# Tuning a minibinder against a glycerophosphodiester phosphodiesterase

The target was a glycerophosphodiester phosphodiesterase from the TACK group.

Target sequence: MVFVIGHRGAKAYEPENTLRSLARALTFGVDAVEVDVRACKDGALVVIHDETVDRTTNGKGKVKDLTLNQLKRLDAGMGEKIPLLSEVLDFVKGKSMLLIEIKEKGIEDRVVKEVIDRDMLGDVVFISFYHTSIAKVKDLAPKSKTGIIFTCEPVDPADLAVKAKAEVLLPSYMTLTEHVVKKAHEKGLMVYTWVLNKPEEIIAALELGVDGFASDKPDLAVKYAKKQRTLLTW

Starting minibinder: MRKATWEDVDDLLTMLAVYQKMLAENLASGNPSPEREARLRRKIAAVQRQIPIVTRRVLRNRGGDDDDDDDDDDQ

Predicted complex (target, then binder):
């Protein structure tokens, strides 16, 4: 069964990284939703992809220079607010798995604490481009599920994950190869690729044997994941 | 157990085109994989078998007013 992930919710249809976007992704039957986490000026954990608010809101400035109150005054699209991580966790609890992308170093302990405090360690995968952050998450919570994100073509992709004590490799589709998938599987590791928004990309990644993928269009993603599974049963 | 549609046929044609492209790329690569070639050829054959089956189901649904949730959904 291939794991379908709503990227920032359903980014193609709703304002990314908002509760509206997450809710929309759930209506399509995804296995998980994915969100991006940063800390603002006063240390609160907020859900936003960019270092600045400029692209996704009616405001300007760096997330780290804005207080939670300032961030909550912004329109993140269609009247949505920038969520707290706590609000996302509360929303998805009992409804969906959640991938949490840690976008900056130094917040790992706070992110892990929010998840543990909600008894949601079994419902979350912590992911990051900062593989040292992933190692830190595993040290803080040895029972956590973690993944390493990368855009390079590693000589030994499974070794990167083993060294970080991660269970999941998250290669960009741009550099995804059969080699990455084979090496991960030889070590009992999983591969989730990103971001697949076209039928061609979805079909090709599934043929390479990925265990999951993130899409901005989770309706399309669920459709082709089901169609390829049906084909294989013949 | 849902009714077959022309979208199902279009999806199969898309799958076929992608598998054929991947096969051609594997065969033209500097390091072709016989295992991948065999896998892609099996998937191409499977899709080619399904296209006329699904097409006939769509045409049957359009040609009749019968209840279309009969036991043919298991195939």
């Amino acid at each position: 069964m291939v794991f379908v992930i709503g990227h920032r919710g359903a980014k193609a249809y709703e304002p990314e990284n908002t509760l509206r976007s997450l809710a929309r992704a759930l209506t399509f039957g995804v296995d998980a939703v994915e969100v991006d986490v940063r800390a603002c000026k006063d240390g609160a954990l907020v859900v936003i992809h960019d270092e600045t608010v400029d692209r996704t809101t009616n405001g300007k400035g760096k997330v780290k220079d804005l207080t939670l109150n300032q961030l909550k005054r912004l329109d993140a699209g269609m009247g949505e607010k920038i969520p707290l991580l706590s609000e996302v966790l509360d929303f998805v609890k009992g409804k969906s798995m959640l991938l949490i992308e840690i976008k900056e170093k130094g917040i790992e302990d706070r992110v892990v604490k929010e998840v543990i405090d909600r008894d949601m360690l079994g419902d979350v995968v912590f992911i990051s481009f900062y593989h040292t952050s992933i190692a830190k998450v595993k040290d803080l919570a040895p029972k956590s599920k973690t993944g390493i994100i990368f855009t390079c073509e590693p000589v030994d992709p499974a070794d990167l994950a083993v060294k970080a004590k991660a269970e999941v490799l998250l290669p960009s589709y741009m550099t995804l190869t059969e080699h990455v998938v084979k090496k991960a599987h030889e070590k009992g590791l999983m591969v989730y690729t990103w971001v697949l928004n076209k039928p061609e990309e979805i079909i090709a990644a599934l043929e390479l044997g990925v265990d999951g993928f993130a899409s901005d269009k989770p309706d399309l993603a669920v459709k082709y994941a089901k169609k390829q599974r049906t084909l294989l049963t013949w | 157990m849902r009714k077959a549609t022309w979208e199902d046929v279009d999806d199969l044609l898309t799958m076929l085109a992608v598998y054929q492209k991947m096969l051609a790329e594997n065969l033209a690569s500097g390091n072709p994989s016989p295992e991948r070639e065999a896998r892609l050829r099996r998937k191409i054959a499977a899709v080619q078998r399904q296209i006329p089956i699904v097409t006939r189901r769509v045409l049957r649904n359009r040609g009749g007013d019968d209840d279309d949730d009969d036991d043919d959904d298991d195939q």

All structures and outcomes here were computed, and none was checked by experiment.

## Around the target's E207 and K227

The first trial made two swaps in the binder's second helix, E35P and L40T. E35 had formed a salt bridge with the target's K182, and L40 had rested against its E207. The modelled interface deteriorated sharply. The complex could no longer be placed reliably, so the new contacts were unknown. Proline disrupts helices and threonine suits them less than leucine does, so either may have unsettled this one.

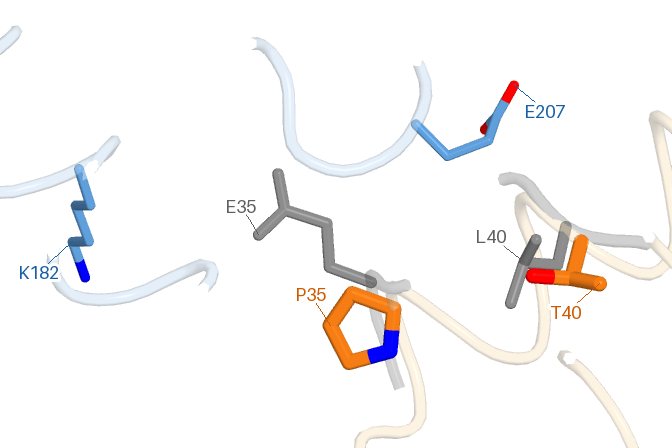
L40T and E35P near the target's K182 and E207, with old side chains in gray, new ones in orange and target residues in blue. Dashes in these pictures mark polar contacts in a single prediction; the text follows the consensus of the predictions, so the two can differ.

Next came R36Y and A46D. R36 had paired with the target's E207, while A46 had touched its L231. This variant underperformed the starting design in silico. Y36 lay against the target's E178 and L208, D46 only grazed its L232, and contacts along the first helix shifted. Losing a salt bridge and placing a charge beside leucines were both plausible costs.

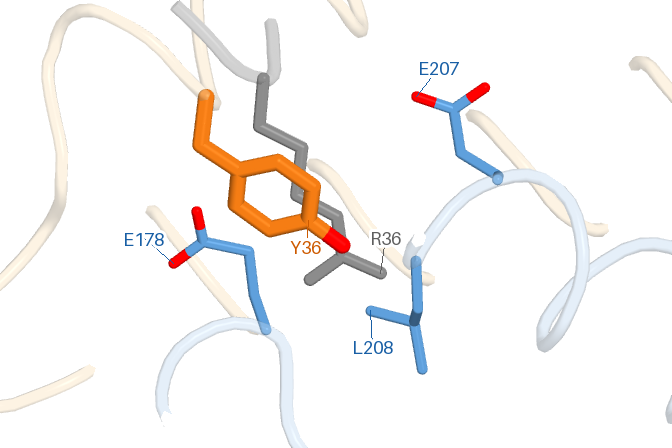
R36Y with the target's E178, E207 and L208.

R2D reversed the charge of a loop residue that sat near the target's similarly charged K227. Predicted affinity was essentially unchanged. D2 found no lasting partner, suggesting that the apparent repulsion had mattered little.

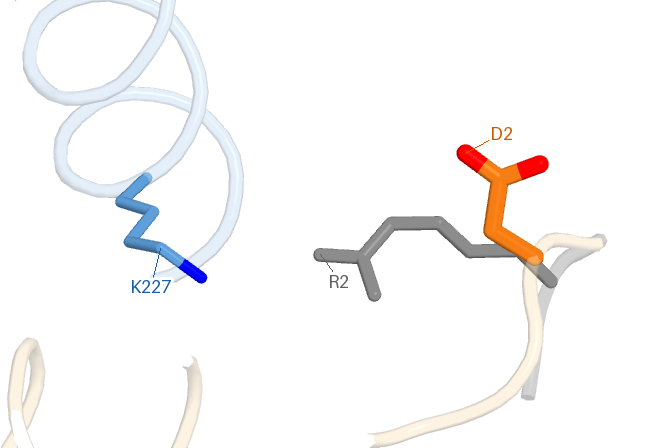
R2D with the target's K227.

R2I and R36V then replaced both the arginine near the target's K227 and the one bridging to its E207. The pair was predicted to weaken binding. I2 just brushed the target's W234, and V36 its E178. Both variants lacking R36 had now fallen behind, which pointed to its salt bridge, though neither changed it alone.

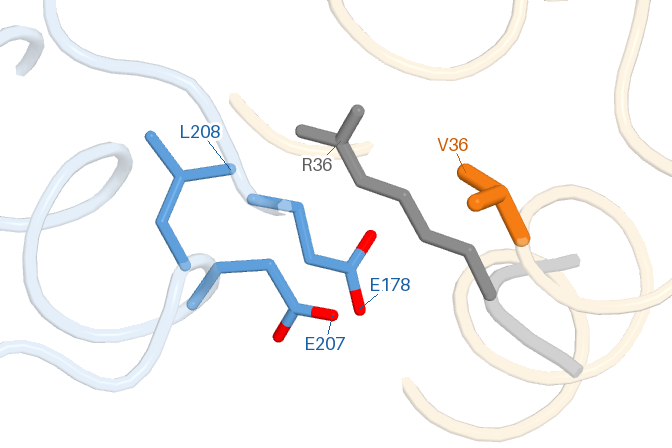
R36V with the target's E178, E207 and L208.

M22L altered a first-helix residue that had leaned on the target's A204 and E207. The modelled interface improved, and this became the best design so far. L22 kept only the A204 contact. Elsewhere, the binder's M1 and A4 reached the target's W234 and D8 met its L231, while D11 drew back from its K223, Y224 and K227. Leucine is less flexible than methionine and may have fitted more neatly against the small alanine.

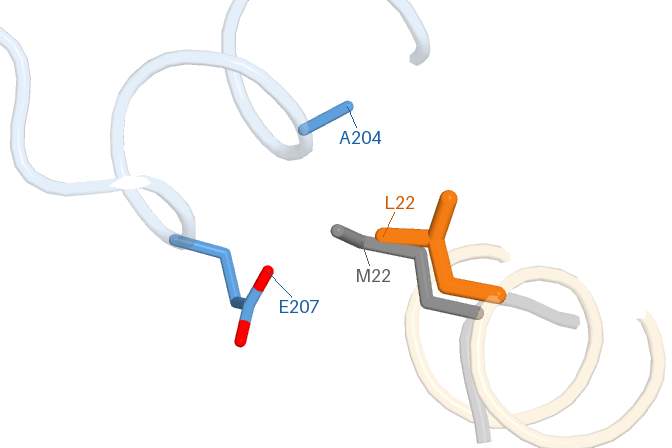
M22L with the target's A204 and E207.

With L22 carried forward, the next trial combined R39N and A46R. R39 had bridged the target's E178 and E207 and hydrogen-bonded to the E207 backbone, whereas A46 had skimmed its L232. Predicted affinity was much lower. N39 kept a hydrogen bond to E207 but neither salt bridge, and R46 lay on L232 and bonded to its backbone. A short, neutral asparagine probably could not stand in for an arginine spanning two acids.

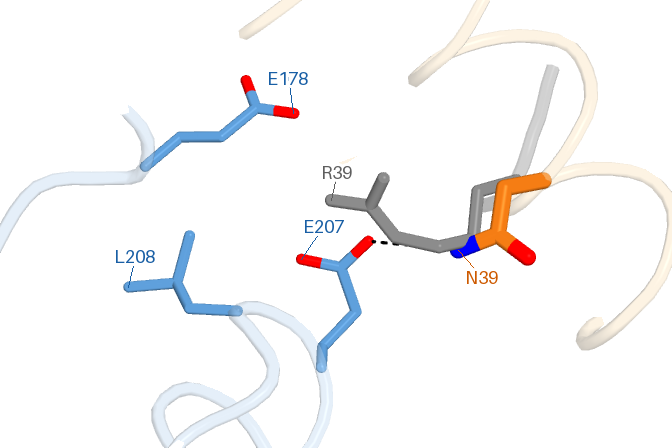
R39N with the target's E178, E207 and L208.

## The binder's tail and first helix

Q75D changed the binder's C-terminal residue, which had no stable contact with the target. The modelled interface held level. D75 stayed unengaged too, as might be expected at the tip of an already acidic tail.

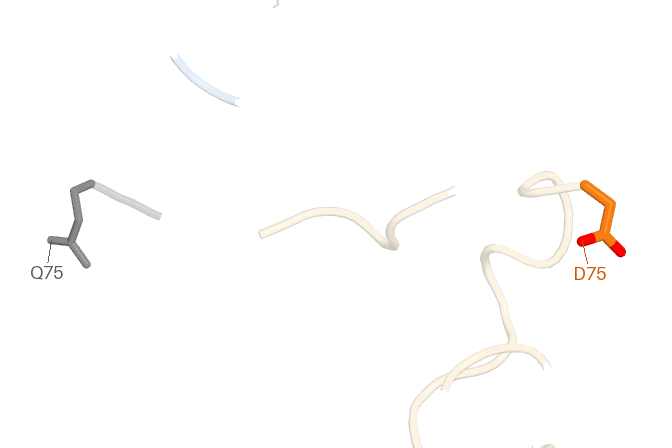
Q75D, with the old binder laid onto the new pose and no target residue close enough to draw.

E7D shortened a side chain that had formed a salt bridge with the target's K223. It performed about as well in silico as the best design so far. D7 lost the bridge, while the binder's D11 settled back against the target's K223, Y224 and K227. The bridge was apparently dispensable, perhaps because D11 could serve the same lysine.

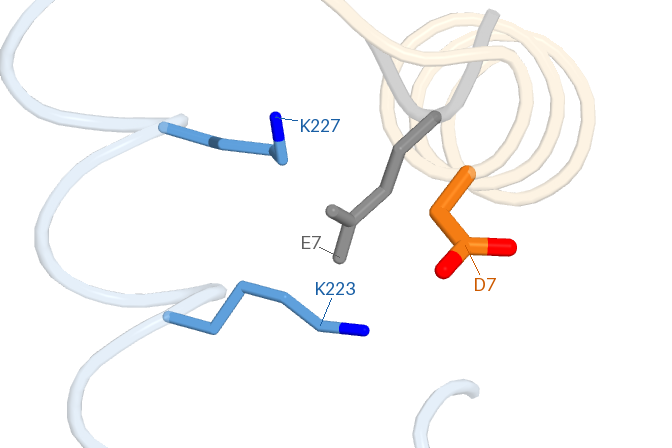
E7D with the target's K223 and K227.

## Where both helices meet the target

L12A and R39A trimmed a residue in each helix. L12 had rested on the target's L231, and R39 had linked its E178 and E207. The modelled interface deteriorated badly. Neither alanine held a contact, and the binder's D8 lost its salt bridge to the target's K227. Hydrophobic contact and charge pairing vanished together, so their shares of the loss could not be separated.

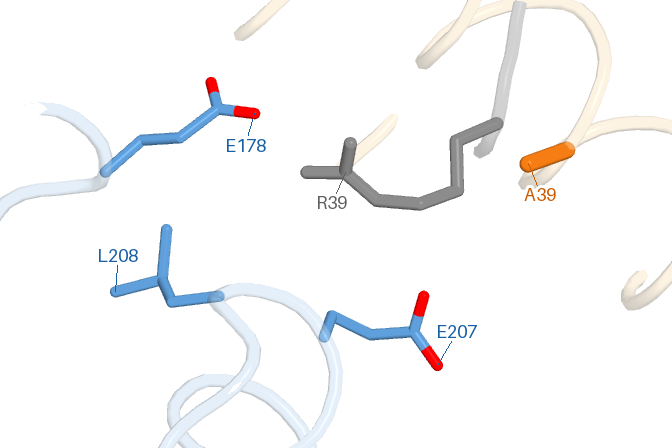
R39A with the target's E178, E207 and L208.

Another trial paired Y19F with R39N, which again replaced the link between the target's two glutamates. Y19 had lain against the target's I203 and E207 and hydrogen-bonded to its Q228. The variant underperformed by a wide margin in silico. F19 kept the ring contacts but had no hydroxyl for Q228. N39 offered just a hydrogen bond to E207, and the binder's R36 lost its bridge there, although K43 gained one. R39 was the recurring suspect, leaving the hydroxyl's value uncertain.

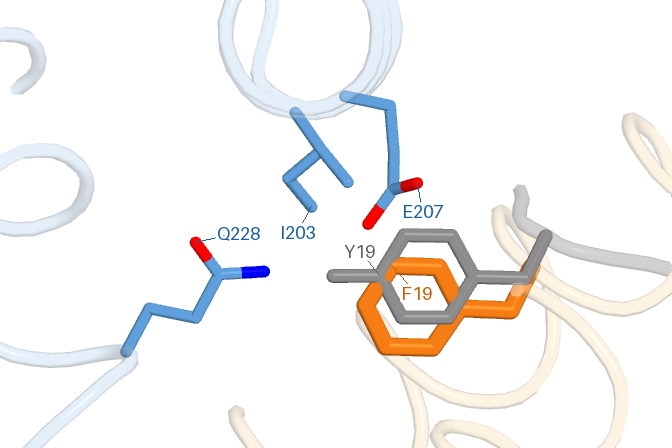
Y19F with the target's I203, E207 and Q228.

D8R and R57E reversed two charges. D8 had paired with the target's K227 and touched its L231, while R57 had lain on its W234. Predicted affinity was lower. R8 met W234 instead, and E57 lost touch with the target. An arginine cannot pair with lysine, and a glutamate is a poorer partner for a tryptophan ring, so either swap could have contributed.

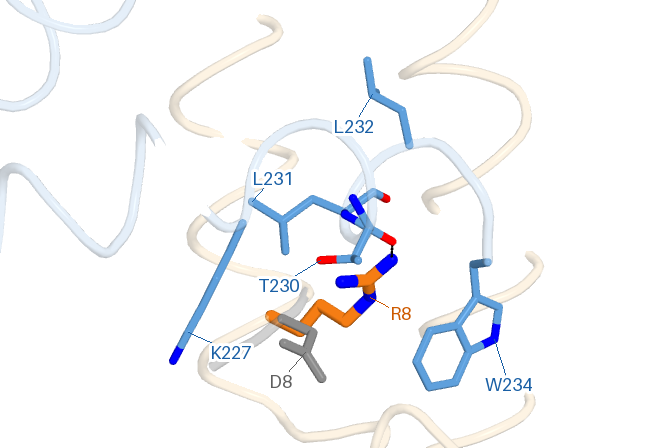
D8R with the target's K227, T230, L231, L232 and W234.

K43E put an acid where the binder's lysine had rested against the target's E207. The prediction scarcely moved. E43 sat close to the like-charged E207, while the binder's D11 regained contacts and its A4, D8 and L12 lost some. The contacts did not explain this tolerance, but position 43 seemed not to need a positive charge.

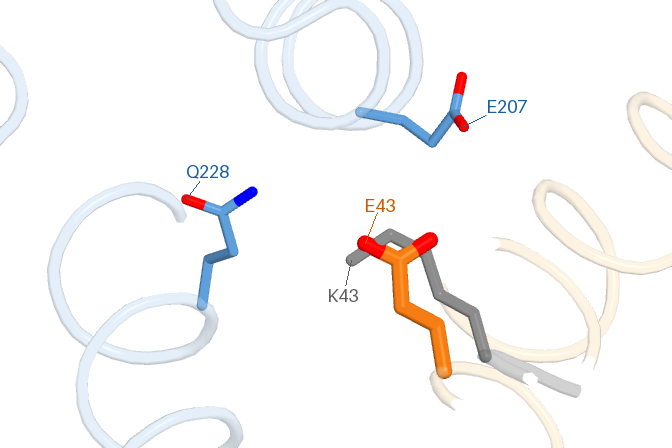
K43E with the target's E207 and Q228.

## The target's L231, L232 and W234, and back to E207

Q50V and V54I came together in the second helix. Q50 had touched the target's L232, and V54 its W234. The swaps were predicted to strengthen binding, and both joined L22 in the best design so far. V50 nestled against L231 and W234, I54 made no consistent contact, and the binder's D11 returned to the target's K223, Y224 and K227. Valine plausibly suited this greasy patch better than polar glutamine, though neither swap was tried alone.

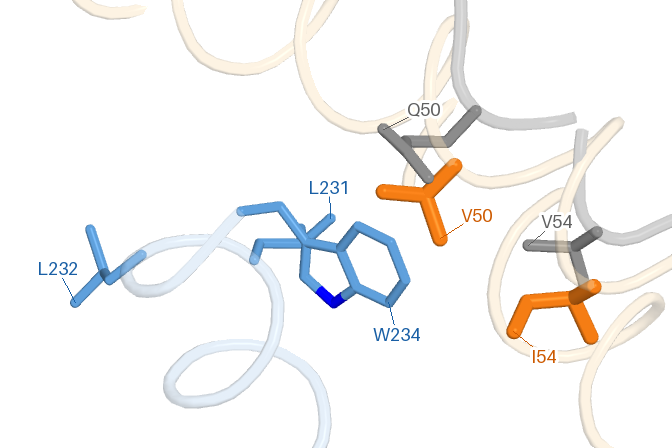
Q50V and V54I with the target's L231, L232 and W234.

V50R then replaced the valine lying against the target's L231 and W234. The modelled interface deteriorated. R50 hydrogen-bonded to the backbone of both and still touched W234, but the binder's R49 lost its own bond to that tryptophan and I53 slipped off it. The long, charged side chain may have crowded its neighbours, costing more than its hydrogen bonds returned.

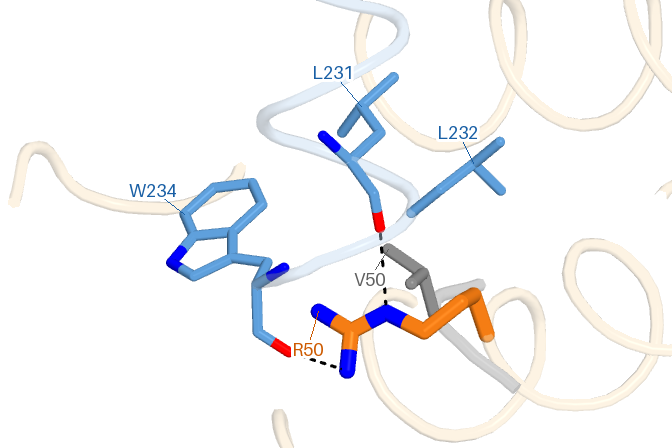
V50R with the target's L231, L232 and W234.

R42E was tried with V47A. R42 had lacked a regular partner, and V47 had pressed against the target's L231. This variant outperformed the best design so far in silico and took its place. E42 reached the target's L232, while A47 only grazed L231. In the first helix, D8 gained contact with the target's K227, and M15 and Y19 with its Q228. The smaller alanine may have let the helices settle differently, but the credit could not be divided.

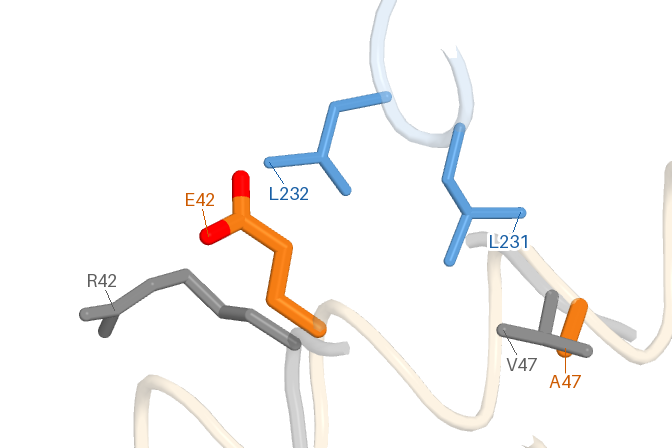
V47A and R42E with the target's L231 and L232.

On that design, R39D and R57Q replaced the arginine joining the target's E178 and E207 and the one lying on its W234. Predicted affinity was far lower. D39 faced E207 with a like charge, Q57 went unpartnered, and the binder's R36 lost its salt bridge. Turning attraction into repulsion at the acidic patch was the likeliest cause.

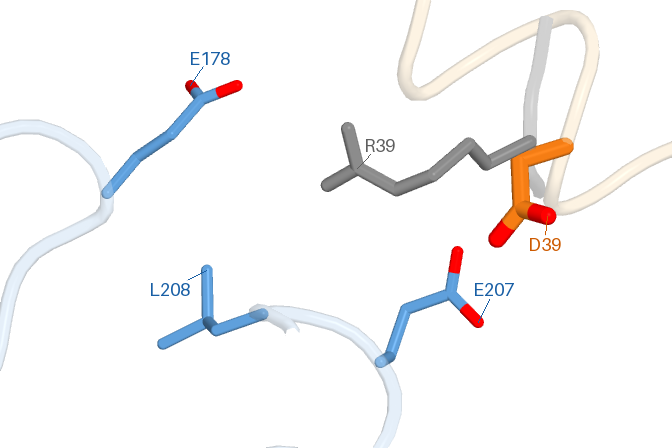
R39D with the target's E178, E207 and L208.

## What this target wants

The best design overall carried M22L, R42E, V47A, Q50V and V54I, and it far outperformed the starting design in silico, with a confidently modelled interface.

Final minibinder: MRKATWEDVDDLLTMLAVYQKLLAENLASGNPSPEREARLREKIAAAQRVIPIITRRVLRNRGGDDDDDDDDDDQ

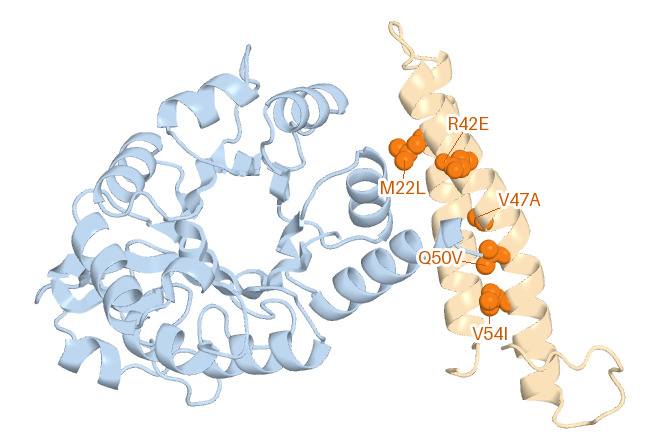
The whole final complex, with the target in pale blue, the binder in pale orange and side chains that differ from the start as orange spheres.

The predictions favor arginines at binder positions 39 and 36, facing the target's acidic E178 and E207. Every variant without R39 fared far worse, although each also carried a second swap.

Along the first helix, the favored design had acidic D8 and D11 at the target's lysines, K227 and K223. M15, V18 and Y19 covered the target's I203, though only Y19 was varied. Leucine was preferred to methionine at position 22, against the target's A204.

At the target's L231 and W234, the predictions favor a compact hydrophobic residue such as valine at binder position 50, with R49, I53, I54 and R57 gathered around the tryptophan. E42 and A47 helped as a pair. Binder positions 2, 7, 43 and 75 tolerated the acidic swaps tried.

The predictions argue against removing or reversing the charge of R39 and against arginine at position 50. More tentatively, they discourage proline at the start of the second helix and charge reversals at positions 8 and 57.